The site on the peptidase C-terminal archaeal/bacterial domain-containing protein from a Verrucomicrobiota bacterium poses a problem of nonpolar fit. Its strands set bulky aromatic rings beside glycine and alanine, with charged groups scattered nearby, and a 93-residue helical minibinder has to cover this uneven surface.

Target sequence: MREDYWGGDLGSGEKKAVRQQLFKGNEYWFWLGTEVDKAKVSVHVYDSDGKLAEEPDSWEKGHFAAAHVIPKATGSYFIIVSVEQSPEERTHWALVYGFR

Starting binder: MESEEELKELMELLIDVLMKLLGRLLRMIESGDGKNVKEAKALFAVYEMIFEQKKEIAEKSEEVKKEFDRVKDRFEEEFKAVEKMLEELEKRQ

Backbone model:
Amino acid sequence: MREDYWGGDLGSGEKKAVRQQLFKGNEYWFWLGTEVDKAKVSVHVYDSDGKLAEEPDSWEKGHFAAAHVIPKATGSYFIIVSVEQSPEERTHWALVYGFR
Amino acid sequence: MESEEELKELMELLIDVLMKLLGRLLRMIESGDGKNVKEAKALFAVYEMIFEQKKEIAEKSEEVKKEFDRVKDRFEEEFKAVEKMLEELEKRQ
């Protein structure tokens, strides 16, 4: 298990891309959350060709979102973190991943 | 049938991630500076989400539920302690 996580803040409608090397043969989950209960966030993962790479059981629930990724090819993937709406001018978020 | 095995594998992953999250949260609190409070609170929100995902998975299988129940009280106890520590740090902000 890696020790890495990402954190930061975003205003409403802002996005941040996280580039991560993912390996074929591994299974990944990315979890995005914020303590701001009324915020709406999303996380999406794209391959190097810009195609959506997440599995259908990925989900969004208000101030939480998760993406499930089983890479078809080893390479760079882009995890797009978004704060869609928030009552805060800046919404602090954390992104965590696990793989097996 | 395959989904049962997949549920077990996902539960194992979630348990591992929760253990790493606990360790990370404790290290952030031990640093003792207020700069980490907002990050730690966001990370604690991720814990709540992962714990809810584990609960949903446990409801789908009795065998998986037994694994979750074996570790559940430990995680709840440790994360309650972390929550209190974060509240105390926040009050000093």

At the start, binder helix 1 runs from target R100 and W29 past W31 to Y5. Helix 2 crosses target H92, W93 and A94 and continues to F64, W59 and W31. All structures and binding effects here are computed, not measured, and may be mistaken. Each step makes its replacements in the incumbent, the best design so far.

## Step 1

With V17->M and A45->M, predicted binding is reduced. Binder M17 keeps the contact with target W31 and reaches E3, while M45 stays on target F64 but trades T34 for E35. Two long, flexible side chains may cost more to order than they return, though their effects cannot be separated. The starting design stays.

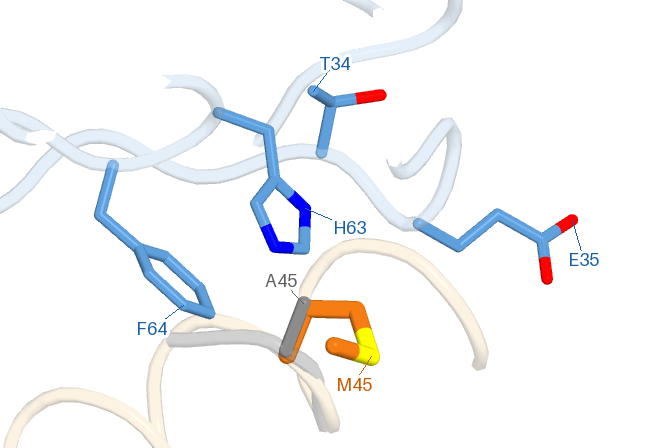
A45->M near target T34, E35, H63 and F64, with the old side chain gray, the new one orange and target residues blue. Each close-up shows one of several predicted models, with close polar atoms joined by dashes; only those that persist from model to model count as bonds in the text.

## Step 2

The pair R24->K and A42->L is predicted to destabilize the complex and is dropped. Binder K24 loses arginine's contact with target Y5. L42 adds target T34, H92 and a backbone hydrogen bond with E35, but binder L43 and V46 both leave target A94. The larger side chain may be propping helix 2 away from the strand.

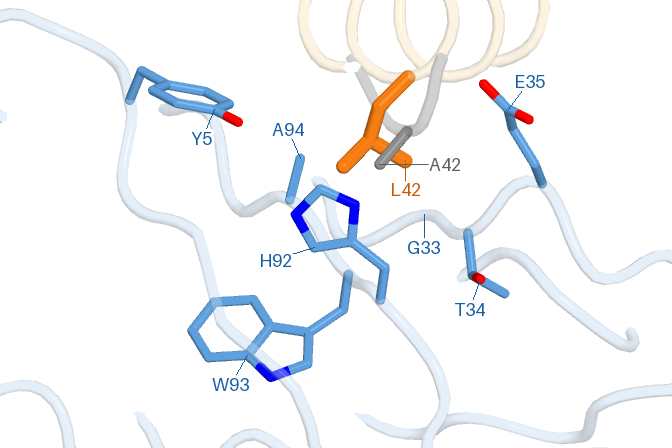
A42->L among target Y5, T34, E35, H92, W93 and A94.

## Step 3

L10->Y improves predicted binding and is carried forward. The tyrosine, in helix 1, lies against target W29 as the leucine does, and binder A45 picks up target E35. With the same partner on either side of the change, the likely explanation is that a flat aromatic ring suits the tryptophan better than a branched chain.

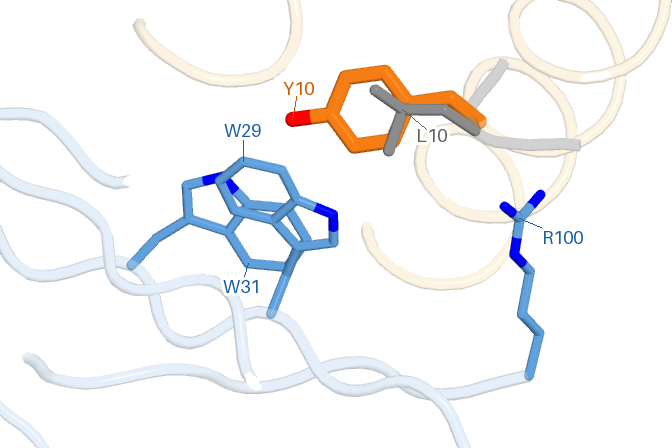
L10->Y beside target W29, W31 and R100.

## Step 4

Together, K41->R and E52->N are predicted to stabilize the complex, and both join the incumbent. In helix 2, R41 still rests on target E35 but lacks the lysine's salt bridge, and position 52 has no lasting contact in either form. The contacts do not explain the gain, and neither replacement can be credited alone.

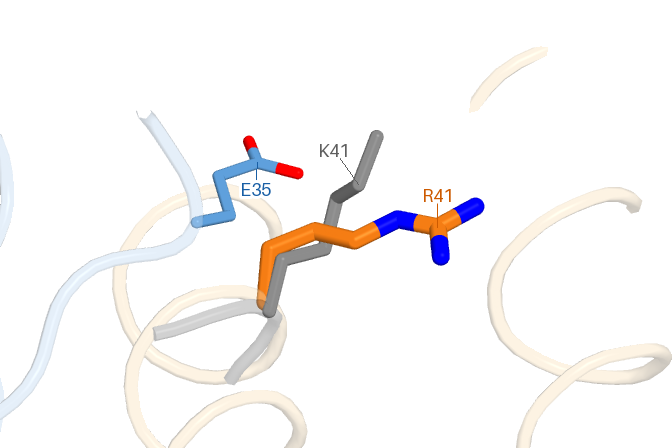
K41->R next to target E35.

## Step 5

Predicted binding is sharply reduced by E9->L with A42->I. Binder L9 still touches target R100 but cannot make the salt bridge that E9 forms in the incumbent. I42 spreads onto target E35 and H92, while binder L43 loses target A94 and A45 loses E35. Both the lost charge pair and crowding under helix 2 may contribute, and neither replacement is kept.

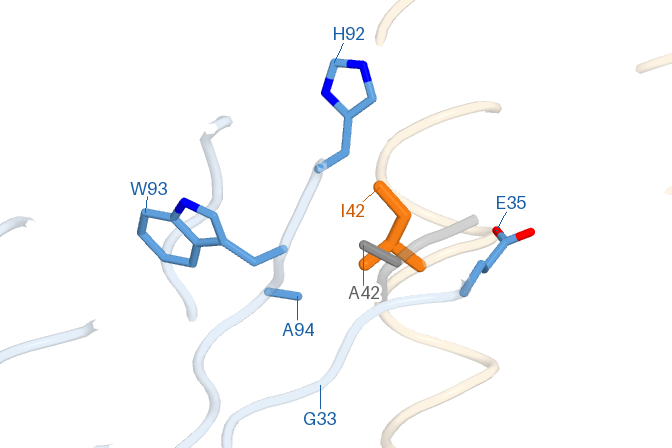
A42->I with target G33, E35, H92, W93 and A94.

## Step 6

E9->D and L43->I reduce predicted binding, so the incumbent stands. The shorter binder D9 exchanges packing and a salt bridge with target R100 for a backbone hydrogen bond. I43 retains target Y5 and A94. The visible loss is at position 9, but isoleucine's branching near the backbone could also suit the helix less well.

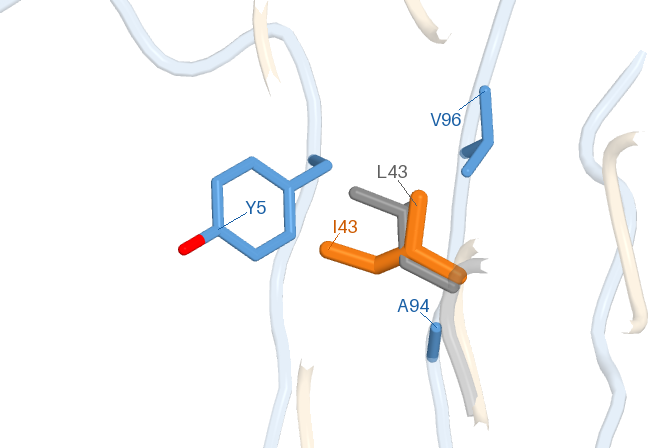
L43->I against target Y5, A94 and V96.

## Step 7

On its own, M49->A is predicted to destabilize the complex and is set aside. The methionine in helix 2 spans target W31, W59 and F64, whereas alanine reaches only F64. A hydrogen bond from binder Q53 to target W31 appears, but it seems a poor substitute for a pliable nonpolar chain filling the space between three rings.

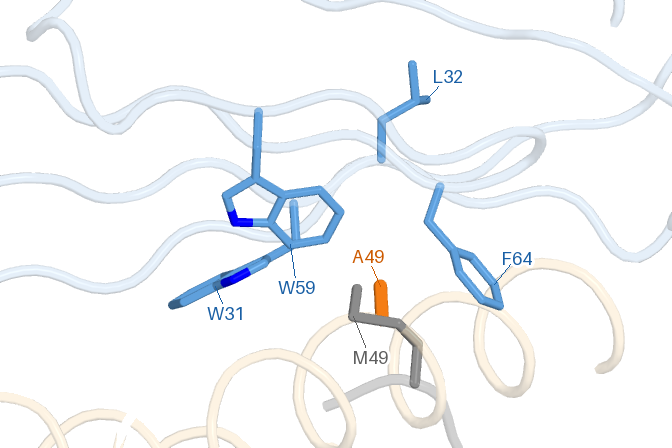
M49->A among target W31, L32, W59 and F64.

## Step 8

With E9->N and K55->E, predicted binding is improved, giving a new incumbent. Binder N9 stays against target R100 without a salt bridge. Position 55 makes no stable contact before or after, but its neighbor E56 now pairs with target K61. Reversing the charge at 55 may make this stretch more attractive to that lysine, although the two replacements are not tested apart.

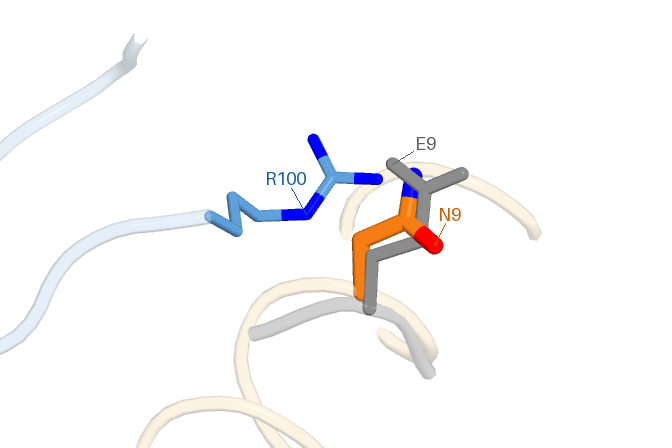
E9->N beside target R100.

## Step 9

Combining A42->L with M49->A greatly reduces predicted binding, and the pair is discarded. The binder can no longer be placed reliably, so there are no new contacts to read. Steps 2 and 7 suggest that helix 2 suffers twice, from added bulk at target W93 and A94 and from lost filling at the aromatic cluster.

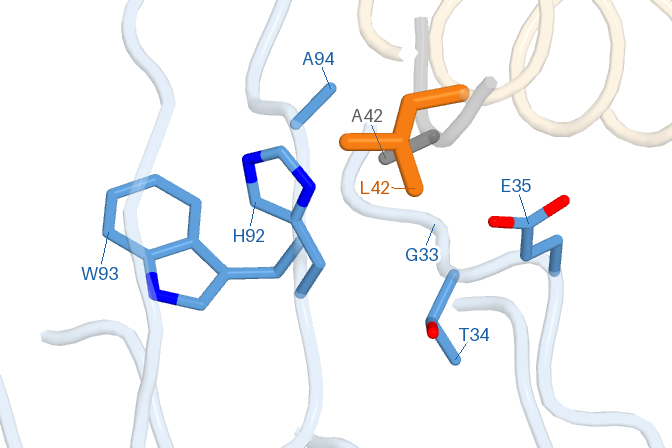
A42->L with target G33, T34, E35, H92, W93 and A94.

## Step 10

R24->K alone leaves predicted binding essentially unchanged, and the incumbent keeps arginine. Lysine reproduces both the salt bridge to target D4 and the contact with Y5, although binder E56 loses its pairing with target K61. Either positive side chain appears to serve, which points toward A42->L as the main liability in step 2.

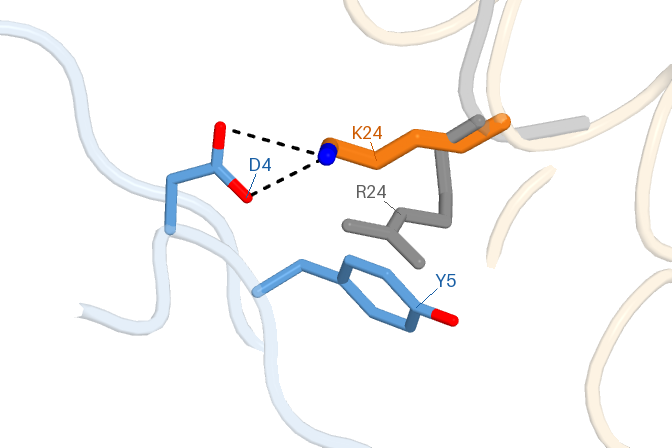
R24->K near target D4 and Y5.

## Step 11

M49->A, now made in the current incumbent, is predicted to destabilize the complex strongly. Binder position 49 again gives up target W31 and W59 and holds only F64. Binder Q53 moves against target W59, but a polar amide apparently cannot replace the buried methionine, which is retained.

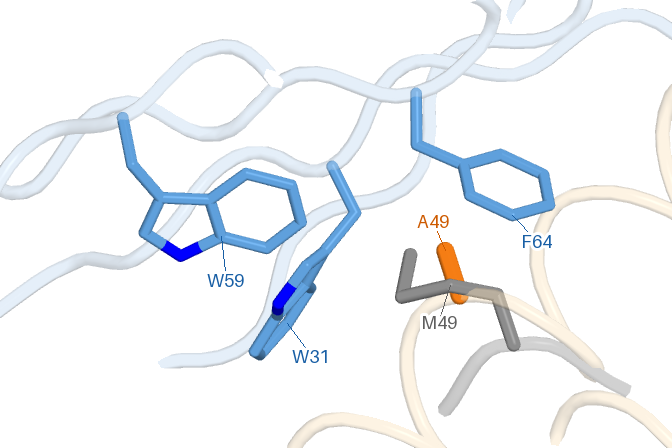
M49->A facing target W31, W59 and F64.

## Step 12

A large reduction in predicted binding follows R24->K with A42->L. Binder K24 keeps target Y5 but loses the bridge to D4. L42 gains target T34 and H92, while binder R41, L43 and A45 lose target E35, A94 and F64, respectively. Since lysine alone is tolerated, the leucine is the likelier cause. The incumbent stays.

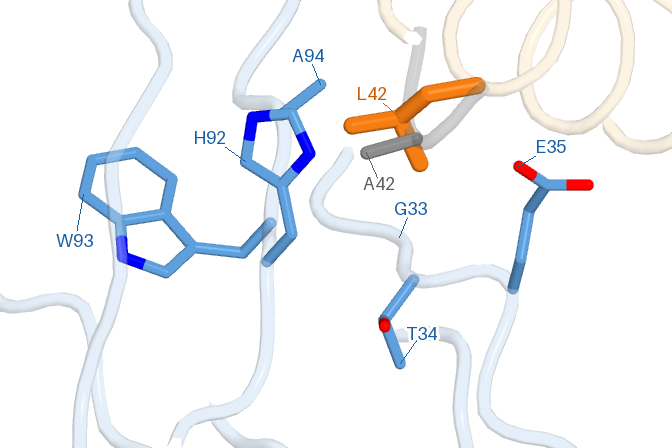
A42->L amid target G33, T34, E35, H92, W93 and A94.

## Step 13

K38->R and M49->A reduce predicted binding markedly and are not adopted. Binder R38 meets target H92 just as lysine does. A49 again lacks both target tryptophans, and nearby binder A45 slips off target E35 and F64. Removing the methionine could account for the result, leaving the arginine's share unknown.

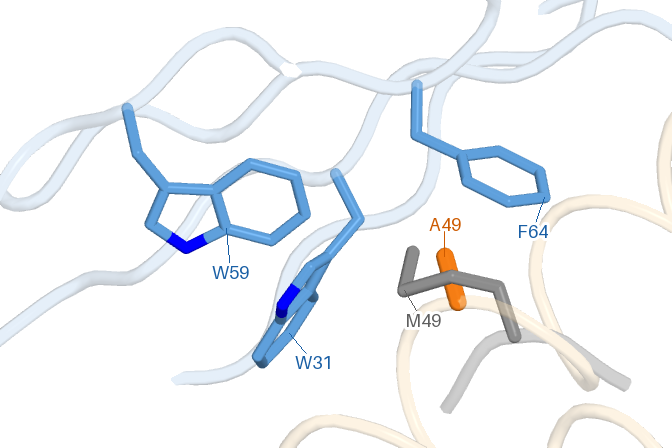
M49->A alongside target W31, W59 and F64.

## Step 14

L13->Y with E39->Y is predicted to destabilize the complex severely, and both are dropped. Binder Y13 keeps the leucine's partners, adds target R100 and hydrogen-bonds to the backbone of G98 and F99. Binder Y39 settles on target G7, G8 and H92, which glutamate only grazes, and hydrogen-bonds to target D9.

Meanwhile, binder N9, Y10 and E56 lose target R100, W31 and K61, respectively. The new rings may win their local contacts by disturbing the fit elsewhere.

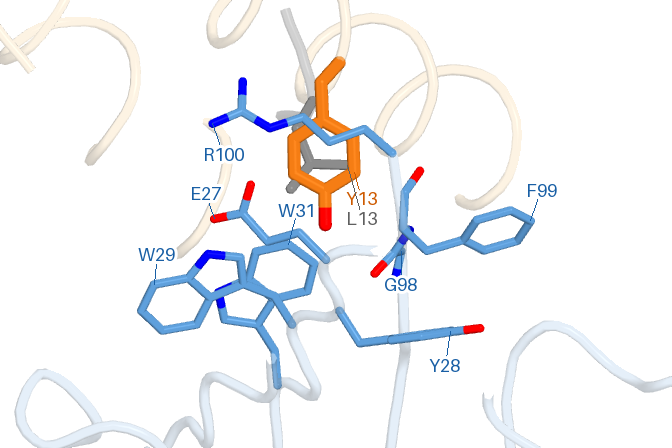
L13->Y among target W29, W31, G98, F99 and R100.

## Step 15

Predicted binding is much reduced with Y10->L and K38->R, so the incumbent holds. Binder Y10 lies on both target W29 and W31, whereas leucine only brushes W29. R38 keeps target H92, and the bridge from binder E56 to target K61 disappears. The loss agrees with step 3 on the value of the ring, though arginine may add to it.

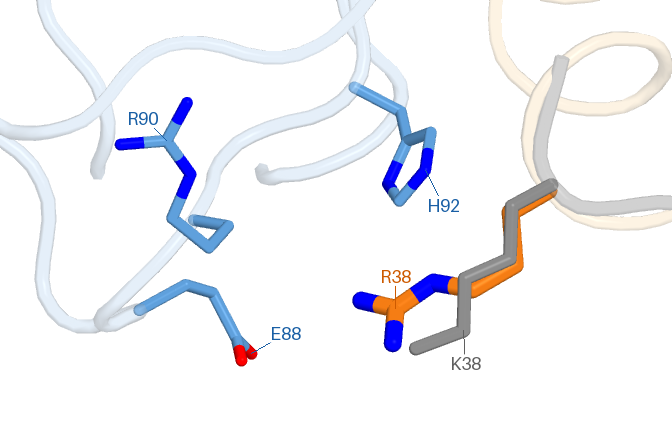
K38->R near target E88, R90 and H92.

## Step 16

R24->K and A42->I together are predicted to destabilize the complex substantially and are not kept. Binder K24 holds target Y5 without the D4 salt bridge. I42 adds target E35 and H92, but binder L43 and V46 come away from target A94. Isoleucine seems to crowd this spot much as leucine does.

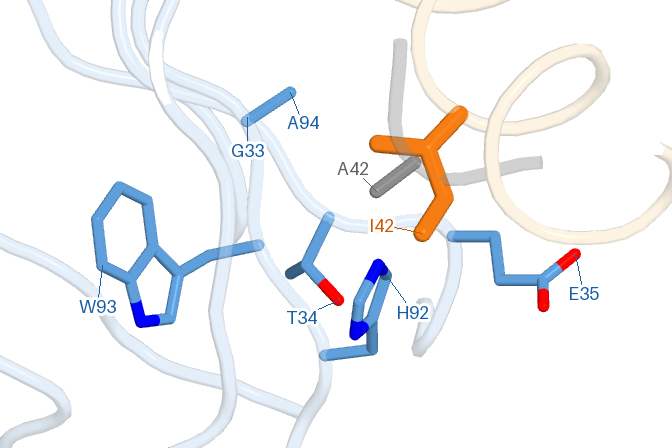
A42->I beside target G33, T34, E35, H92, W93 and A94.

## Step 17

A42->L by itself reduces predicted binding steeply, and alanine stays. Leucine adds target T34 and H92 to W93 and A94, yet binder L43 loses target A94, and binder R41 and A45 lose target E35. This isolates the cost of leucine here. The small alanine probably lets its neighbors in helix 2 sit close to the target.

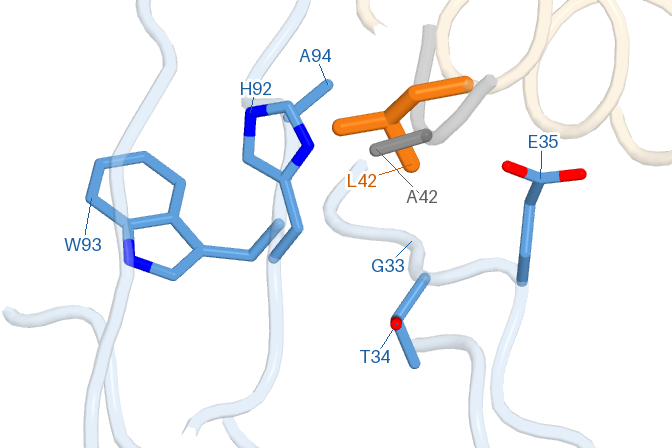
A42->L against target G33, T34, E35, H92, W93 and A94.

## The resulting design

The best design carries E9->N, L10->Y, K41->R, E52->N and K55->E, from steps 3, 4 and 8. Its predicted binding is greatly improved over the start, and its interface is modelled with confidence.

Final binder: MESEEELKNYMELLIDVLMKLLGRLLRMIESGDGKNVKEARALFAVYEMIFNQKEEIAEKSEEVKKEFDRVKDRFEEEFKAVEKMLEELEKRQ

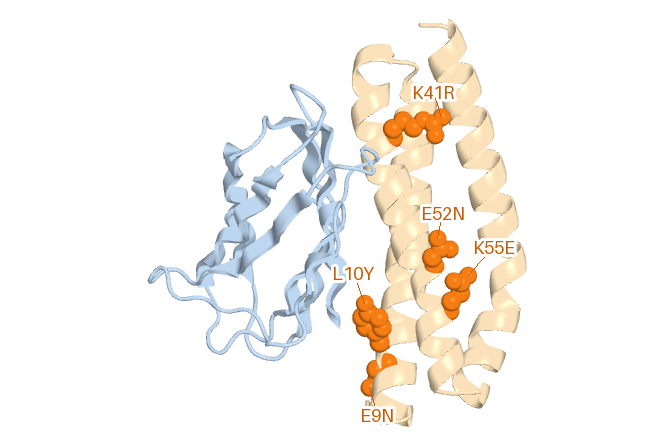
The whole final complex, with the target pale blue, the binder pale orange and side chains that differ from the start as orange spheres.

## What this target wants

The predictions favor a nonpolar face whose side-chain sizes follow the target's relief. Binder position 42 does best as a small alanine over target W93 and A94, while position 49 calls for the reach of methionine among target W31, W59 and F64. At binder position 10, tyrosine is preferred to leucine against target W29 and W31. Binder L13, L14, V17 and I50 also surround target W31, and binder L21, L43 and V46 cover the patch formed by target Y5, A94 and V96, though none of these is tested alone.

Around this core, the favored design has polar and charged residues. Arginine or lysine at binder position 24 pairs with target D4, and binder E56 pairs with target K61. Binder N9 rests on target R100 and binder R41 on target E35 without salt bridges, but each arrives with a second replacement, so its own value is uncertain.

The predictions argue against leucine or isoleucine at binder position 42, alanine at 49, and the combinations of tyrosines at 13 and 39 or methionines at 17 and 45. A larger side chain can gain contacts while predicted binding falls, so what its neighbors lose deserves as much attention as what it gains.